Client: My target is a PTS EIIB type-4 domain-containing protein from Enterococcus: MSEVVIDPQEYYVWLACENGWNRAVGFKAKIAGIDCSVVMVPIDPIEIVFSDLNSGSRILSLPISILDMIMCDTKEKMLVLMKENAGLAAKKIEYSGIDLVREESRKAKGSFEKKSGPMPDFEKTSVC

The starting design is a 68-residue minibinder: MKFKKLSEEENEKKYEKLVEILQFLKPIWKEKYGDDDDDWIFVNYFEEQLKEYREHGSFNEFYELDLD

Structure prediction before any mutation:
Amino acid sequence: MSEVVIDPQEYYVWLACENGWNRAVGFKAKIAGIDCSVVMVPIDPIEIVFSDLNSGSRILSLPISILDMIMCDTKEKMLVLMKENAGLAAKKIEYSGIDLVREESRKAKGSFEKKSGPMPDFEKTSVC
Amino acid sequence: MKFKKLSEEENEKKYEKLVEILQFLKPIWKEKYGDDDDDWIFVNYFEEQLKEYREHGSFNEFYELDLD
């Protein structure tokens, strides 16, 4: 029974990267009980990236084709594509176990914030 | 977590590829939607993500949650 709920409100979300906190336009979601961010990044060619919202650490990246991108010509279709792909992120969370995911989130947040400072606030946006 | 730092040249090549993708998509969407910029959802989304990439160096290797 995988829960996937994507908040249609757009945010500037924060991703933990080698060079520090990186801002991206994306969505907040609850996936298998875990607060997540969902972004599409144009990384050869396009990936949907599901991250742990609180630590900014990546859970799963999934490629999508340029054809998928072209067919997502409305926000509703983009959200459907994200929700469909979130099923695999939900399976990864469930396979690992929600307690493990939450503990690793806490550790990753603590470790990354020591290096790069506190995660900035999530600011609303309306790009789509 | 595997972490791979990109050189400046590698980052510029990624940026150029992203711009090329956007330039490829714009005529396709223009043919479908005409000159109405407000209806081009993925174009708007990608232009903002390209701005974030250029300003912040986004996509320089994500930290992964250790779920093995």

How does it sit?

Consultant: All structures and binding outcomes here are computed predictions, not measurements. The binder's first helix lies along target I66, I70 and D73. From its second helix, Y45 and Q49 hydrogen-bond to the backbone of target V25 and M40. Its tail pairs backbone to backbone with target strand residues A16 and R58.

Client: What does Q49L do to target engagement?

Consultant: It probably weakens it. Binder Q49 bonds to the backbone of target V25 and M40, which leucine's side chain cannot do. The mutant has no reliable modelled placement, so blaming those bonds is an inference.

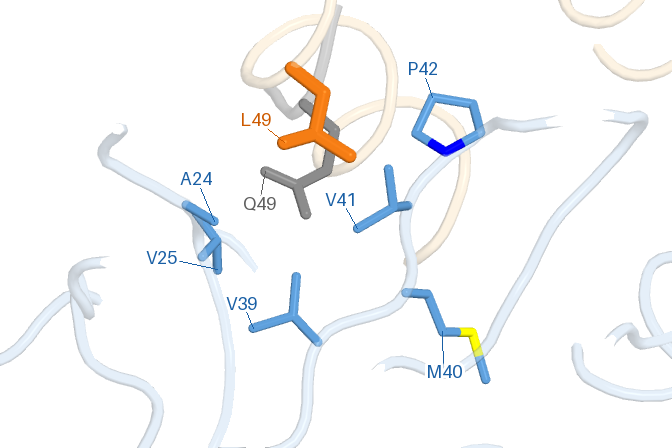
Q49L near target V25 and M40, with the old side chain gray, the new one orange and target residues blue. The close-ups each come from a single predicted structure, whose polar contacts are dashed; a bond that most other predictions lack is treated as absent in the text.

Client: How should S58N+F62Y compare with the running best?

Consultant: Likely comparable, so neither is kept. Binder loop position 58 loses its backbone hydrogen bond to target N22. Tyrosine 62 bonds to target R58 but leaves L15, I43 and V49, perhaps an even trade.

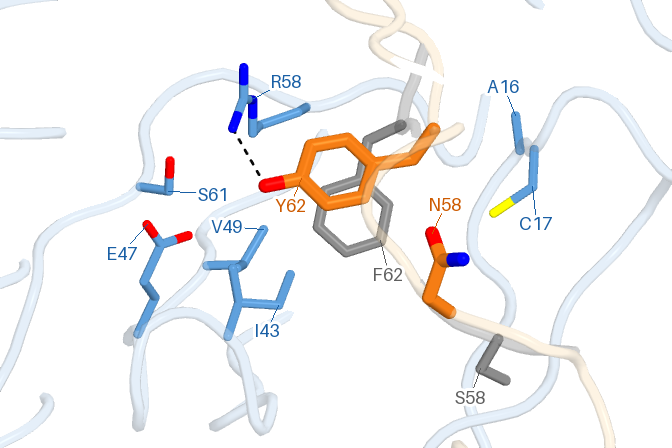
S58N+F62Y, with target C17, V49 and R58.

Client: Does D66H raise binding?

Consultant: It doesn't; predicted binding is flat, and D66 stays. Histidine removes a negative tail charge near target E104 but only grazes that residue. The repulsion apparently costs little.

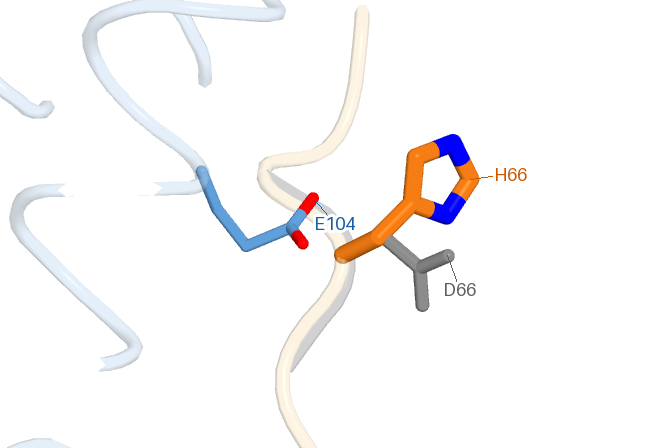
D66H beside target E104.

Client: In what direction, if any, would L18A move binding?

Consultant: Upward, by prediction, making this the running best. Alanine in the first helix still rests on target P42, while binder K14 gains contact with target I43 and D44, and binder I21 with target I46. A smaller side chain may let the helix settle closer.

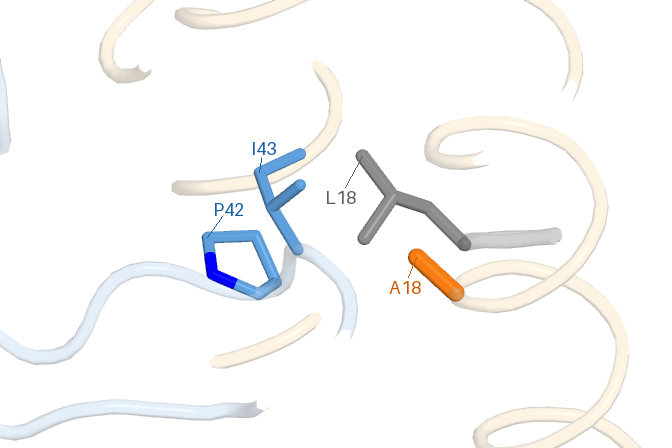
L18A beside target P42 and I43.

Client: Predict the consequence of F3I+W29F.

Consultant: Probably stronger engagement, and both carry forward. Loop position 3 touches target E18 either way. Position 29, in the first helix, shifts from charged target D73 to M69 and I70, plausibly better company for a nonpolar ring. Neither mutation is tested alone, so the credit stays shared.

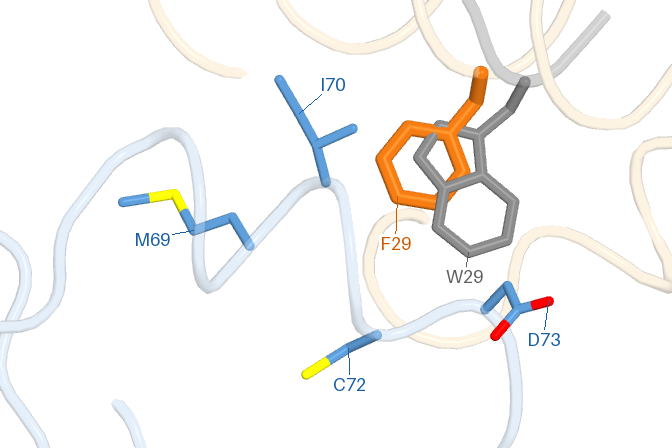
W29F among target M69, I70 and D73.

Client: What is the expected outcome of F62Q?

Consultant: Likely comparable to the running best, which keeps F62. Glutamine retains contact with target L15, C17 and R58, loses V49, and hydrogen-bonds to S51 and the G56 backbone. The polar gains may just offset the lost ring.

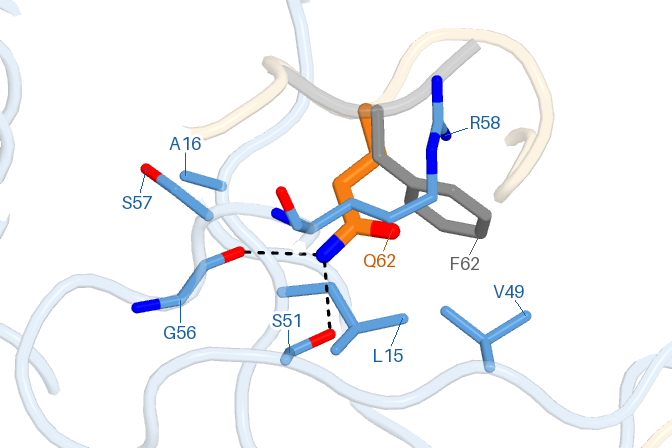
F62Q with target L15, S51, G56 and R58.

Client: Say whether E61R raises binding.

Consultant: It doesn't; modelled binding is level, so it is dropped. The loop glutamate only skims target C17 and E18. Arginine lies against target E18 and pairs with its backbone, but forms no salt bridge, and the first helix loses contacts with target M69 and I70.

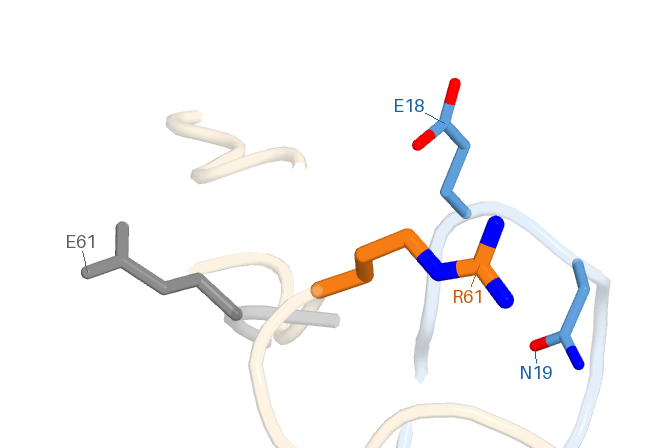
E61R beside target E18 and N19.

Client: Which way would Y45I+L65Y move binding?

Consultant: Downward in the prediction, so both are set aside. Isoleucine 45 still touches target M78 and C128 but has no hydroxyl for the V25 and M40 backbone. Tyrosine 65 adds hydrogen bonds from the tail to target D52 and S55. I suspect the loss at 45 outweighs that gain, though the pair can't establish it.

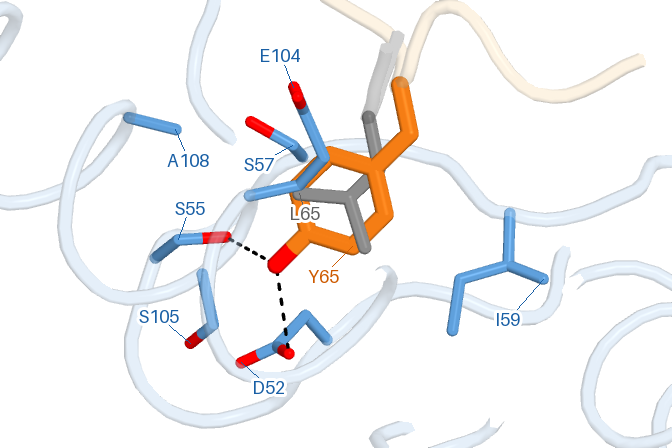
L65Y with target D52, S55 and E104.

Client: What would I41A mean for engagement?

Consultant: Probably stronger engagement, and it joins the running best. Isoleucine in the second helix leans on target D73, T74, K75 and C128. Alanine keeps the T74 contact, and binder positions 41 and 42 now bond backbone to backbone with target D73 and C72. Less bulk seems to let the main chains meet.

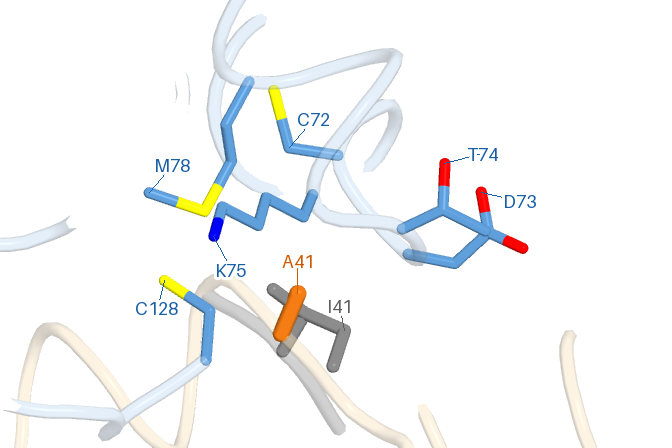
I41A beside target C72, D73 and T74.

Client: Report the expected outcome of E48I.

Consultant: Likely impaired, so E48 remains. Isoleucine preserves this second-helix position's contacts with target V25 and V127 but cannot hydrogen-bond to target Y12. That loss may matter, as may the first helix loosening from target M69 and I70.

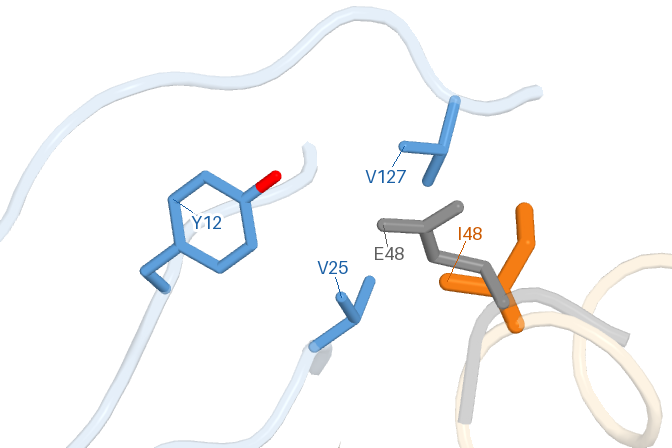
E48I with target Y12, V25 and V127.

Client: Does Y33F+G57Y increase binding?

Consultant: No, it is predicted to lower it, and neither is retained. Without its hydroxyl, binder position 33 still touches target D73 but loses its bond to the I70 backbone. Loop position 57 goes from brushing target N22 to making a backbone hydrogen bond with N19. Either the missing hydroxyl or the loss of glycine's flexibility could be responsible.

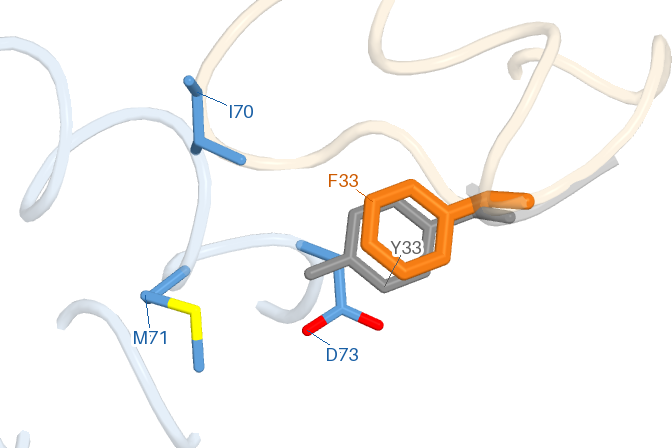
Y33F near target I70, M71 and D73.

Client: Where would F29W+Y33F+F59Y take binding?

Consultant: Downward, as computed, leaving the running best unchanged. Tryptophan 29 gains a bond to the target I70 backbone while position 33 loses one. In the loop, tyrosine 59 bonds to the target R23 backbone but leaves P42. Y33F is common to this setback and the previous one, which is suggestive without isolating it.

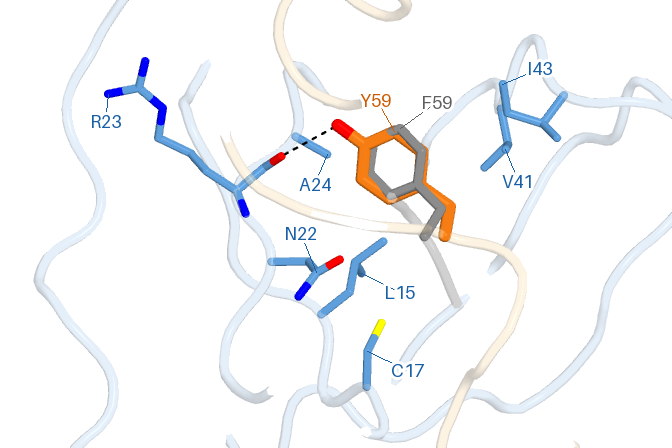
F59Y with target L15, R23, A24 and V41.

Client: Predict the effect of A41V+S58Y.

Consultant: Probably weaker engagement, so both are discarded. Valine 41 touches the same target residues as the earlier isoleucine and gives up the backbone bond to D73, consistent with a preference for small size. However, position 58 also loses its bond to target N22, so the cause is uncertain.

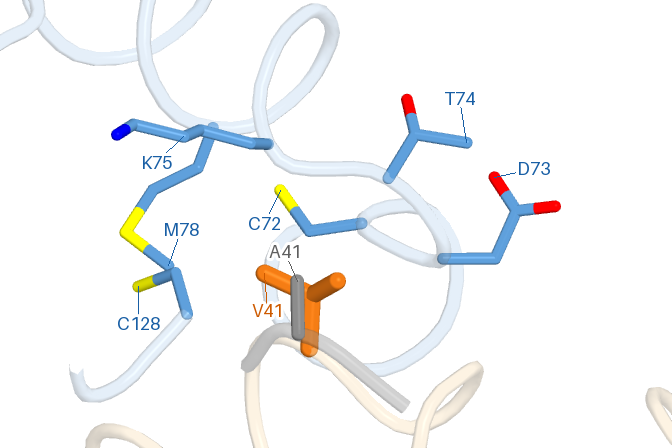
A41V beside target D73, T74, K75 and C128.

Client: How should F24E+F42G+Y45K fare against the running best?

Consultant: Likely severely impaired, and none is kept. Binder position 24 loses its faint contact with target I66. Glycine 42 keeps the backbone bond to target C72 but sheds the ring's contacts with M40, I64 and M69. Lysine 45 abandons target V25, M40, M78 and C128 for a salt bridge with E10. That probably replaces tyrosine's bonding and burial poorly, though the mutations' effects are entangled.

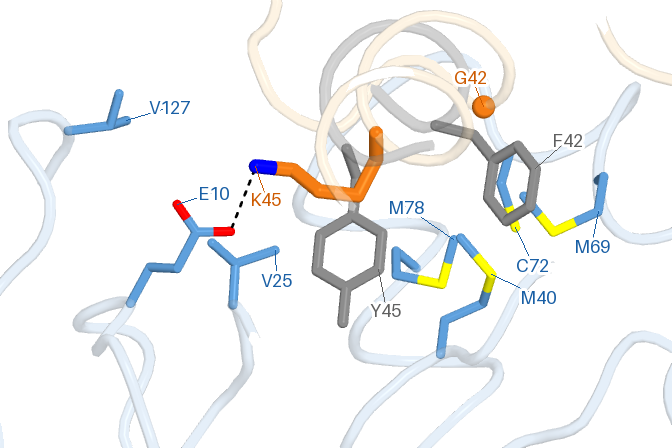
F42G+Y45K with target E10, V25, M40 and C72.

Client: Say whether I28E+E52L+F59I raises binding.

Consultant: It doesn't; expected binding is flat, and the running best stands. Position 28 touches target I70 as before. Leucine 52 swaps a salt bridge with target R23 for nonpolar contact with R23 and A24. Isoleucine 59 loses the ring's contacts around target V41. These positions appear tolerant, unless gains and losses cancel.

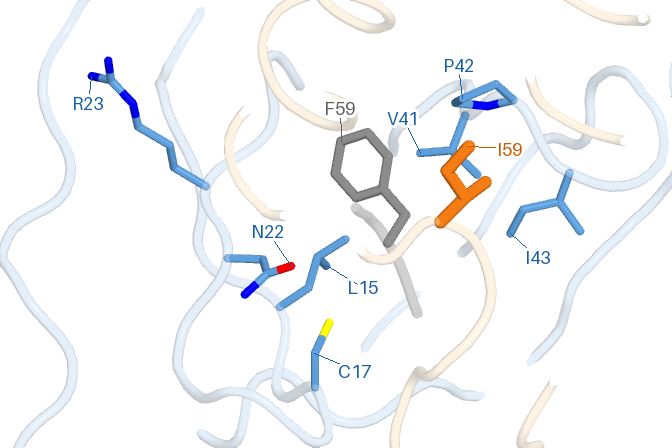
F59I with target L15, V41, P42 and I43.

Client: In what direction would H56R shift binding?

Consultant: Downward, the prediction says, so H56 stays. Histidine at the end of the second helix hydrogen-bonds to target R23. Arginine loses that bond and brings a positive charge beside R23. Repulsion plausibly outweighs its new backbone bond to target N19.

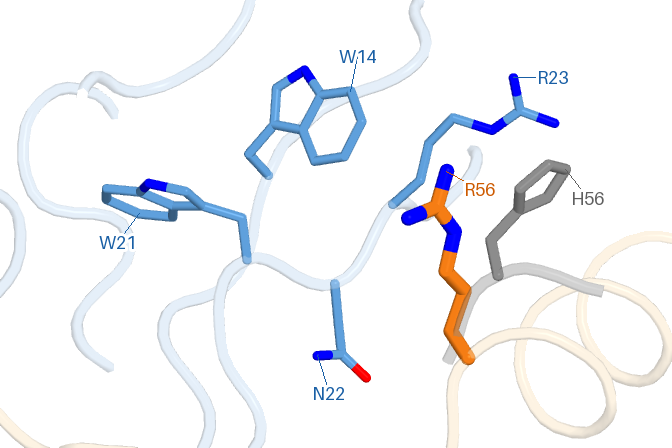
H56R beside target N22 and R23.

Client: What consequence do you predict for F29A+F42G+Y53F?

Consultant: Probably stronger engagement, and all three carry forward. Alanine 29 gives up nearly all contact around target M69 and I70, and glycine 42 keeps only its backbone bond to target C72. Position 53, in the second helix, moves from target I43 to V41 and P42. Binder L25 and K32 gain target I66 and M71, respectively. The helices may reseat once the rings are gone, but the contacts don't fully explain the gain. It does suggest that F42G alone doesn't account for the earlier large drop.

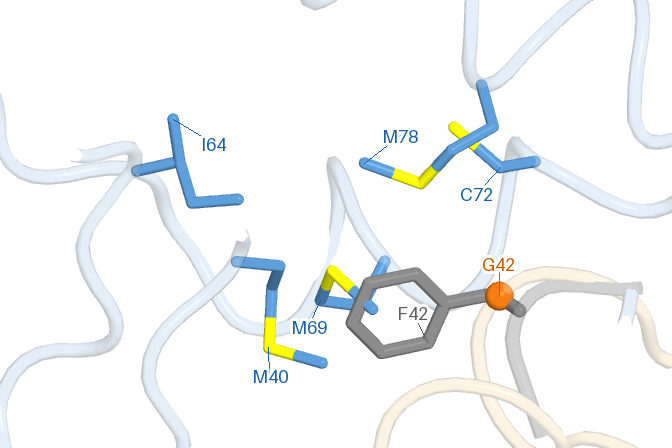
F42G with target M40, I64, M69 and C72.

Client: What outcome do you expect from Q49V+F59Q?

Consultant: Likely greatly impaired binding, so neither is adopted. Valine 49 touches only target P42, losing the bonds to the V25 and M40 backbone. Glutamine 59 leaves target I43 and finds no lasting partner. Since Q49L also hurts and a design containing F59I holds level, position 49 is the likelier cause.

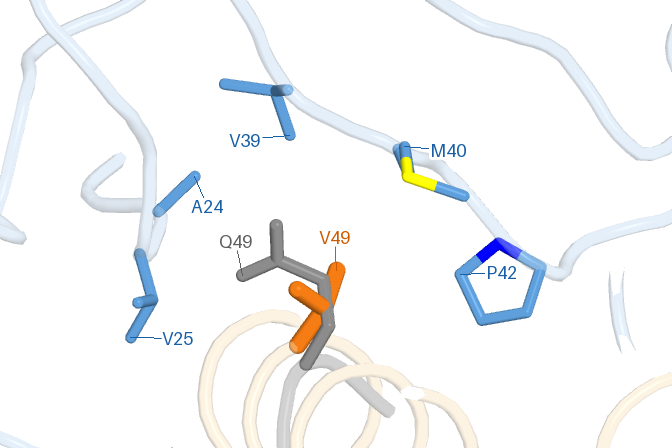
Q49V with target V25, M40 and P42.

Client: Which design comes out best overall?

Consultant: The one carrying F3I+L18A+W29A+I41A+F42G+Y53F relative to the start. It is predicted to bind far better, with a confidently modelled interface. Its sequence is: MKIKKLSEEENEKKYEKAVEILQFLKPIAKEKYGDDDDDWAGVNYFEEQLKEFREHGSFNEFYELDLD

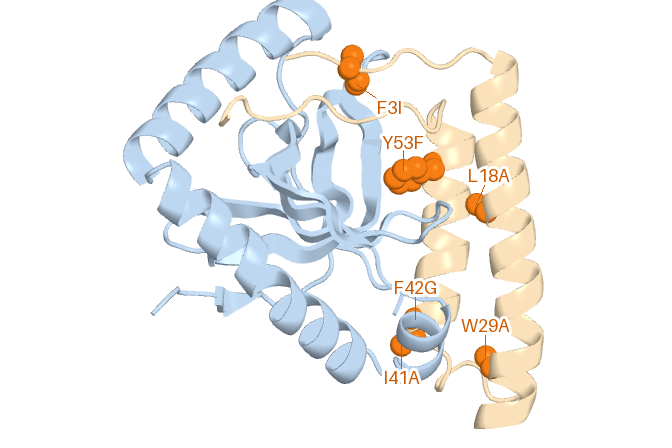
The final complex, with the target pale blue, the binder pale orange and side chains that differ from the start as orange spheres.

Client: What does this target want from a binder?

Consultant: The predictions favor binder Y45 and Q49 at the center, with side chains that both fit against target V25 and M40 and hydrogen-bond to their backbone. They favor alanine at binder 18 and 41, apparently for close approach. Small residues at 29 and 42 with phenylalanine at 53 are favored as a set.

In the modelled tail, binder Y63 and L65 pair with the target's strand backbone, while 61, 62 and 66 accept the substitutions tried without benefit.

The predictions also favor keeping binder E48, H56 and, less certainly, the hydroxyl of Y33. They argue against aliphatic replacements at 48 or 49, arginine at 56 beside target R23, and probably branched bulk at 41 or giving up the tyrosine at 45.